# Redesigning a nanobody against a SnoaL-like protein

The starting design is a 112-residue nanobody that sits against a mostly helical face of a SnoaL-like protein from Alcaligenaceae, using its framework as well as its CDR loops. Every structure and outcome here is computed, not measured.

Target: MSESVSPQERYKMIARWFEQLTLKSLDTIDTIYSPSAAFSDPFNDVVGIDRVKAVYAHMFATLDNPRFVLDRILTEDMSAFVLWTFEFQLSGQSHRIAGVTHFELDDHGLVTLHRDYWDAAKQVYEKVPLLGPVLRWLRKRMSA

Starting nanobody: EVQLVESGGGLVQAGGSLRLSCVASGIIIANHNFAWYRQPPGNERDWVATIKGDETAYADSVKGRFTVSRDNAKNTLYLQMNSLEPEDTATYYCWDAKFDIWGQGTLVTVSS

The predicted pose of the binder on its target:
Amino acid sequence: MSESVSPQERYKMIARWFEQLTLKSLDTIDTIYSPSAAFSDPFNDVVGIDRVKAVYAHMFATLDNPRFVLDRILTEDMSAFVLWTFEFQLSGQSHRIAGVTHFELDDHGLVTLHRDYWDAAKQVYEKVPLLGPVLRWLRKRMSA
Amino acid sequence: EVQLVESGGGLVQAGGSLRLSCVASGIIIANHNFAWYRQPPGNERDWVATIKGDETAYADSVKGRFTVSRDNAKNTLYLQMNSLEPEDTATYYCWDAKFDIWGQGTLVTVSS
């Protein structure tokens, strides 16, 4: 069934699922991720579909109006890199985080690897009192 | 202050049912999002279910067997657990997402 769909078309279906993601639509996460999928982002490093589902459930519980805007999908065989903007509200303030996801699919078109790349230090940690000034100082030291 | 207190845990035979309660004080639950977590003996804490407004989501391992709900008049959250299995044995916690506050937990033991 899914074997007749190109990886490019499969990634378009996956992208649409993420753009339409709600707490309720997590019920269909098994149409996207392998049961043993590996997921990582700046805050999480988990294996297993229930733990992946928990990451998204946590997102909906803690953030207001979270949504992904997918900017570009670059596909090569079973791999893809997806550029996105993540928008949400927290404590009445609007936030935007730009990032990239590296995906890998298995032979059945299910995601086996999901690795997010985005700047948690600049986007999150630098806004924390006491920790932020230290991180900003370090970032300046390492800049060319 | 803000407190969450779980109750309703206990010993139950496999196939049985329990209803857990989480009574909140210091907040009005209607305006908050909540989740249930469980920690099996000797293991990490696992997500069980989330409730956000009228929307709910469940871990696949409990879907169809567990139901999360709230009673705003009693300022109480519930977790109805049916068709319990020995693998459901854990300490169950309720969690308030807005303030990142946890209850003390209630132990559920499912005997085979």

Numbering is sequential along each chain. Framework Trp47 lies against target Lys53, Ala54 and Ala57, while nanobody Asp46, Asp60 and Lys63 form salt bridges to target Arg51, Lys53 and Asp27. CDR2 covers target Leu23 and reaches Phe60, and CDR3 rests on target His58, Ala61 and Thr62. This design is the first parent sequence.

1. The first round puts leucine in place of Ile29, which has no steady target contact, with alanine for Glu55 and valine for Ala57, both lying on target Leu23. The set is predicted to be neutral and is not kept. Ala55 only grazes that leucine, while Val57 also reaches target Leu26, so loss and gain may cancel.

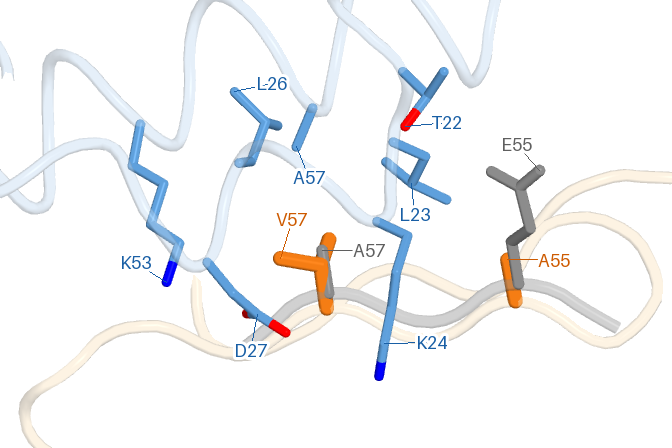
Valine for Ala57 and alanine for Glu55 near target Leu23 and Leu26, with old side chains gray, new ones orange and target residues blue. In every panel, a dashed line is a polar contact in that particular model; the text counts only contacts that most of the models share.

2. Isoleucine replaces Lys52, which leans on target Phe60 and hydrogen-bonds to its backbone. Asparagine replaces Ala59, which skims target Asp50, and phenylalanine replaces Ala97, on target Ala61 and Thr62. The predicted effect is deleterious. All three pack more extensively, but the Phe60 bond goes, along with neighboring contacts to target Leu23 and Asp50. Added bulk apparently cannot compensate.

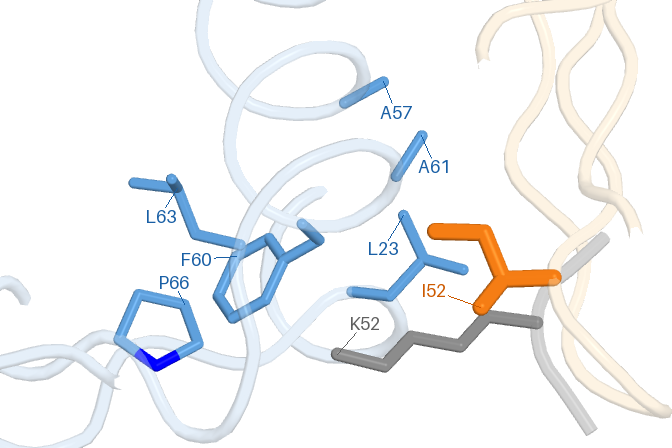
Isoleucine for Lys52, beside target Leu23, Phe60 and Ala61.

3. Methionine goes in place of Lys52, at target Phe60, and glutamine in place of Ala97, at target Ala61 and Thr62. This pair is predicted to be deleterious. Methionine adds contact with target Leu23 but cannot donate the backbone hydrogen bond, and nanobody Trp95 loses target Ala61 and Thr62. Either loss could matter.

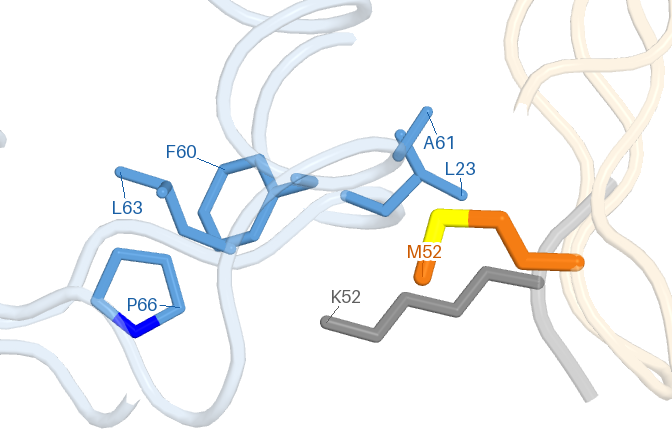
Methionine for Lys52, near target Leu23 and Phe60.

4. Glutamine replaces Asn33, which bonds to the backbone of target Ala61, and threonine replaces Tyr58, whose own backbone bonds to target Lys53. The outcome is predicted to be deleterious. Thr58 keeps its bond, and nanobody Glu55 gains one to target Lys24, but the longer Gln33 merely rests against Ala61. Its lost hydrogen bond may contribute, though neither substitution is isolated.

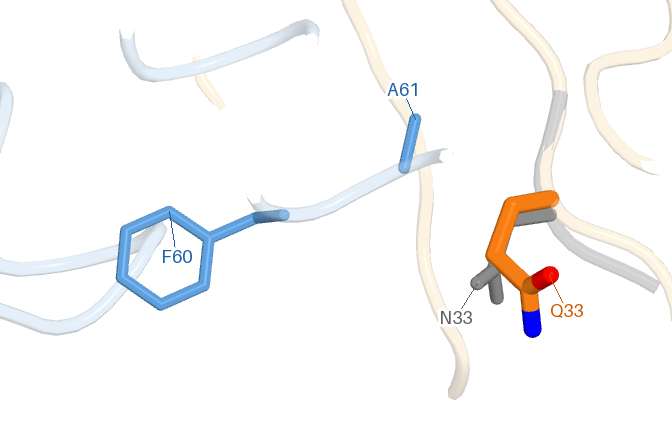
Glutamine for Asn33, by target Phe60 and Ala61.

5. Methionine again replaces Lys52 at target Phe60, now with histidine in place of Ala97 at target Ala61 and Thr62. The prediction is strongly deleterious. The losses of round 3 recur, and in addition His97 misses target Thr62 and nanobody Thr50 leaves target Leu23. The shared methionine suggests that histidine fits this site less well than glutamine.

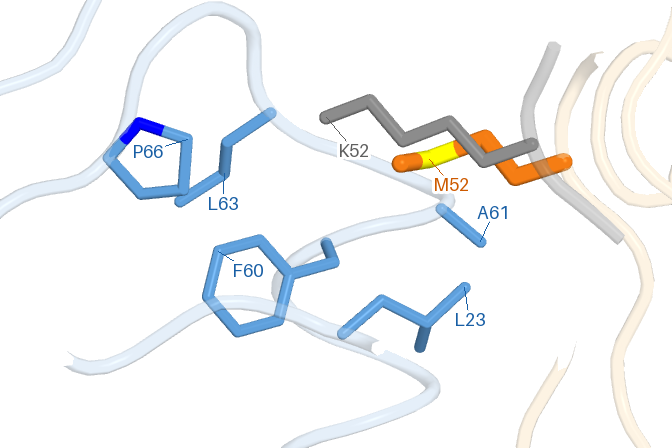
Methionine for Lys52, with target Leu23, Phe60 and Leu63.

6. This round has methionine in place of Phe34, which lacks steady target contact, and alanine in place of Glu55, on target Leu23. It is predicted to be neutral, so the parent sequence stands. Ala55 still meets the leucine, suggesting that a short side chain suffices for this packing. A new bond from the Ala97 backbone to target Arg141 brings no evident advantage.

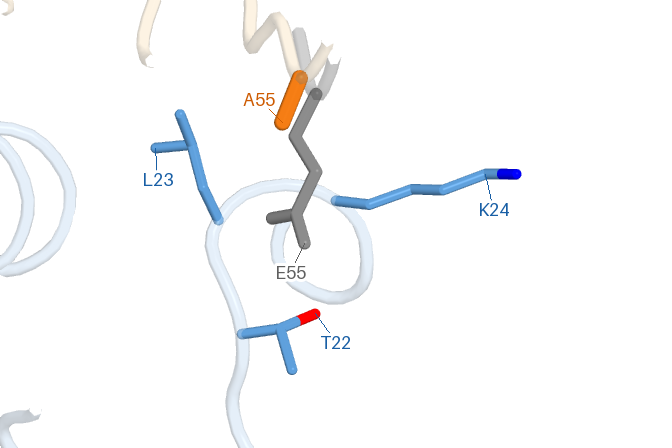
Alanine for Glu55, beside target Thr22, Leu23 and Lys24.

7. Tyrosine replaces nanobody Ala57, on target Leu23, and phenylalanine replaces Tyr58, backbone-bonded to target Lys53. Together they are predicted to be strongly deleterious. The complex can no longer be placed reliably, so new contacts cannot be read. Crowding by a ring where a methyl group sat is one plausible cause.

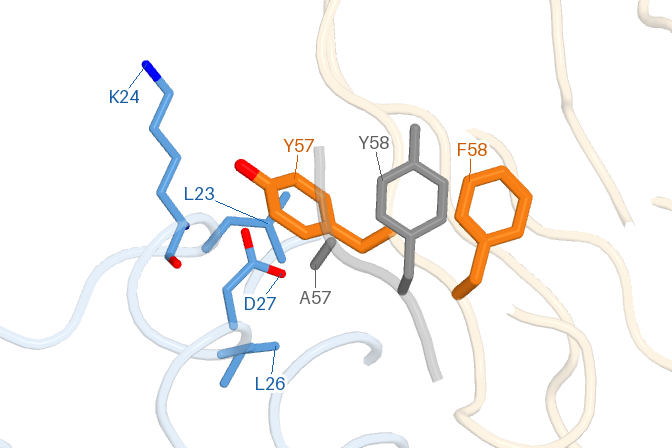
Tyrosine for Ala57 and phenylalanine for Tyr58, with target Leu23, Leu26 and Asp27.

8. Alanine replaces Thr56, which brushes target Leu23 and Lys24, and serine replaces Tyr58, backbone-bonded to target Lys53. The pair is predicted to be beneficial and enters the parent sequence. Both positions keep their contacts, while nanobody Glu55 gains a bond to the backbone of target Lys24 and Asp60 nears the like-charged target Asp30. Smaller side chains may let CDR2 settle, but round 4 shows the same shifts, so these alone do not explain the gain.

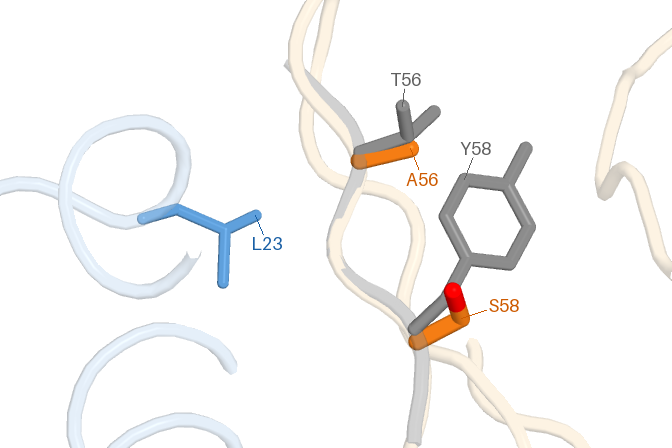
Serine for Tyr58 and alanine for Thr56, with target Leu23.

9. Serines replace both Lys52, bonded to target Phe60, and Ala97, which now touches target Ala61 and bonds through its backbone to Arg141. A deleterious effect is predicted. Ser97 trades the Arg141 bond for one to the Ala61 backbone, while Ser52 scarcely reaches the target and is probably too short to do lysine's job.

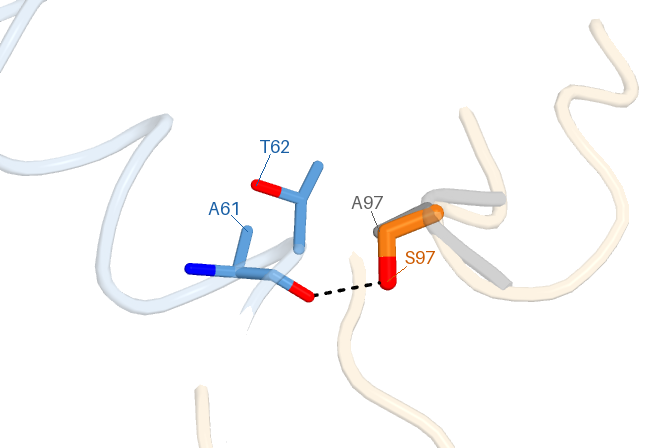
Serine for Ala97, against target Ala61 and Thr62.

10. Glycine goes in place of Asn33 and arginine in place of Lys52, residues that bond to the target backbone at Ala61 and Phe60, respectively. The combination is predicted to be beneficial and is carried forward. Gly33 gives up its bond, but Arg52 engages the backbone of target Phe60, Ala61 and Leu63 and forms a salt bridge with Asp64. A guanidinium group suits the exposed carbonyls at a helix end, and glycine may make room for it.

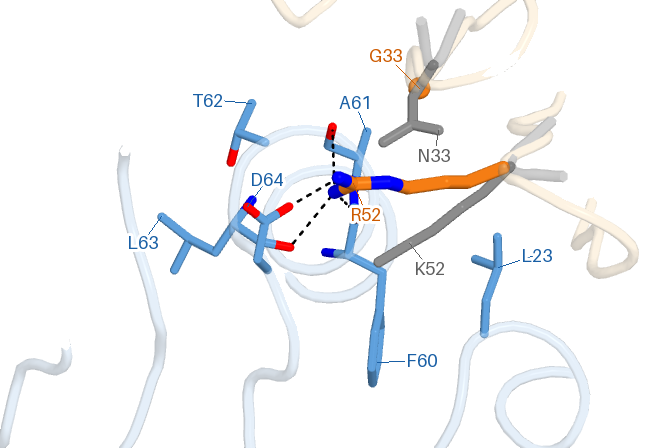
Arginine for Lys52 and glycine for Asn33, near target Phe60 through Asp64.

11. Phenylalanine replaces Arg52 at that helix end, and threonine replaces Ser58, backbone-bonded to target Lys53. This is predicted to be deleterious. Thr58 preserves its bond, whereas Phe52 only lies against target Ala61. Losing arginine's polar network is the likely cost.

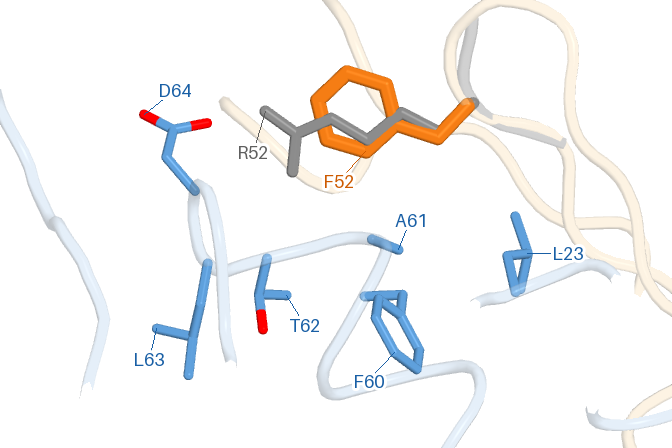
Phenylalanine for Arg52, near target Phe60, Ala61 and Asp64.

12. Asparagines replace Arg52, again at the helix end, and Glu55, which now hydrogen-bonds to target Thr22 and the backbone of Leu23 and Lys24. The predicted result is deleterious. Asn52 retains only the bond to target Phe60, and Asn55 only the packing against Leu23. The short, neutral amides seem to lack the reach and charge these sites favor.

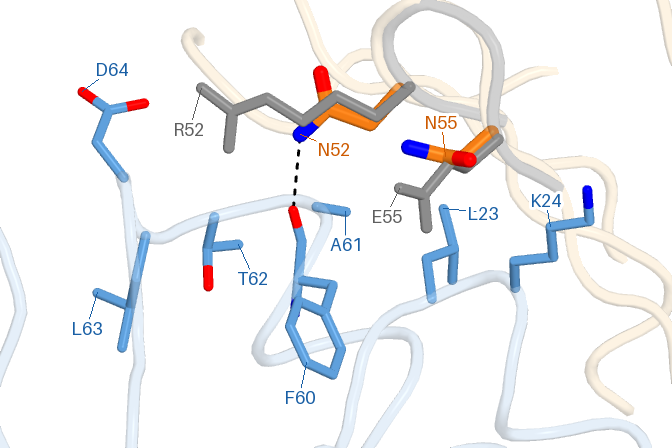
Asparagines for Arg52 and Glu55, with target Leu23, Lys24, Phe60 and Asp64.

13. Threonine replaces Ile28, glycine replaces Phe34 and asparagine replaces Phe99, none of which steadily touches the target. The trio is predicted to be beneficial and joins the parent sequence. The new residues make no steady contact either, so contacts offer no explanation, although an effect on loop shape is possible.

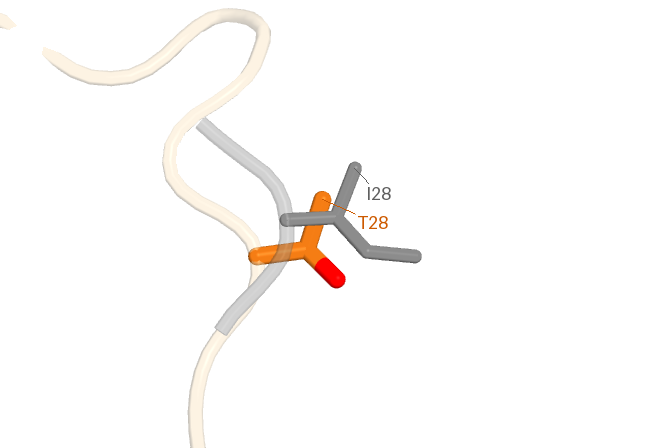
Threonine for Ile28, with no target residue near enough to draw.

14. Proline goes in place of Gly33, which grazes target Ala61, and phenylalanine in place of Glu55, bonded along target Thr22 to Lys24. The two are predicted to be deleterious. Pro33 meets target Ala61, but Arg52 loses its bond there and Ala97 leaves target Thr62. Phe55 simply rests on target Lys24. The lost hydrogen bonds probably outweigh any nonpolar gain.

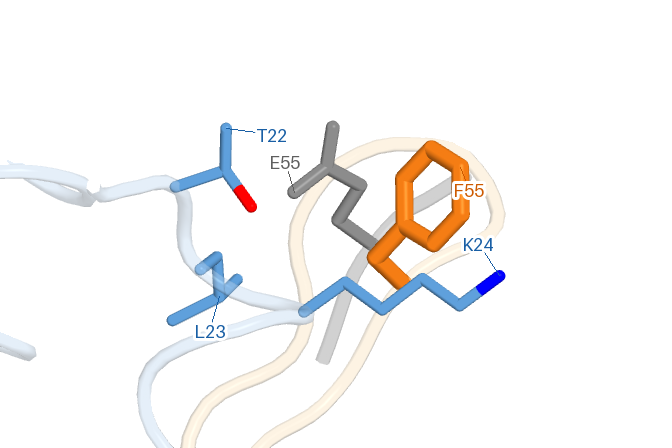
Phenylalanine for Glu55, beside target Thr22, Leu23 and Lys24.

15. Serines replace Ala56, which skims target Leu23, Lys24 and Asp27, and nanobody Ala57, on target Leu23 and Leu26. The change is predicted to be neutral and is not retained. Ser57 keeps the packing and adds a hydrogen bond to target Asp27, which may only repay the cost of taking its hydroxyl out of water.

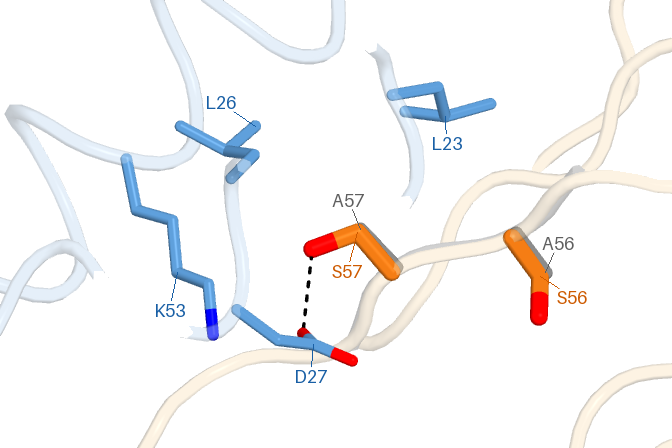
Serines for Ala57 and Ala56, near target Leu23, Leu26 and Asp27.

The best design comes from round 13 and is predicted to be far better than the start, with a confidently modelled interface. It carries Thr28, Gly33, Gly34, Arg52, Ala56, Ser58 and Asn99.

Final nanobody: EVQLVESGGGLVQAGGSLRLSCVASGITIANHGGAWYRQPPGNERDWVATIRGDEAASADSVKGRFTVSRDNAKNTLYLQMNSLEPEDTATYYCWDAKNDIWGQGTLVTVSS

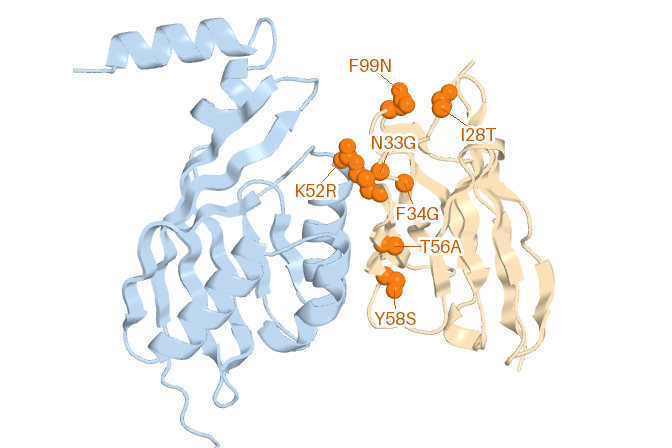
The final complex, with the target pale blue, the nanobody pale orange and side chains that differ from the start as orange spheres.

The predictions favor a binder with two charged anchors on the target's backbone: arginine at 52, spanning target Phe60 to Asp64, and glutamate at 55, along target Thr22 to Lys24. Nanobody Trp47 and Trp95 supply broad nonpolar contact with the helix, while Asp60 and Ser61 hold target Lys53 and Asp50. Small side chains are favored at nanobody positions 33, 56, 57 and 97, and serine serves at 58, which bonds through its backbone. Designs fare worse with aromatic rings at 55, 57 or 97, or with short or nonpolar residues at 52. Since the substitutions come in groups, these preferences for single positions remain inferences.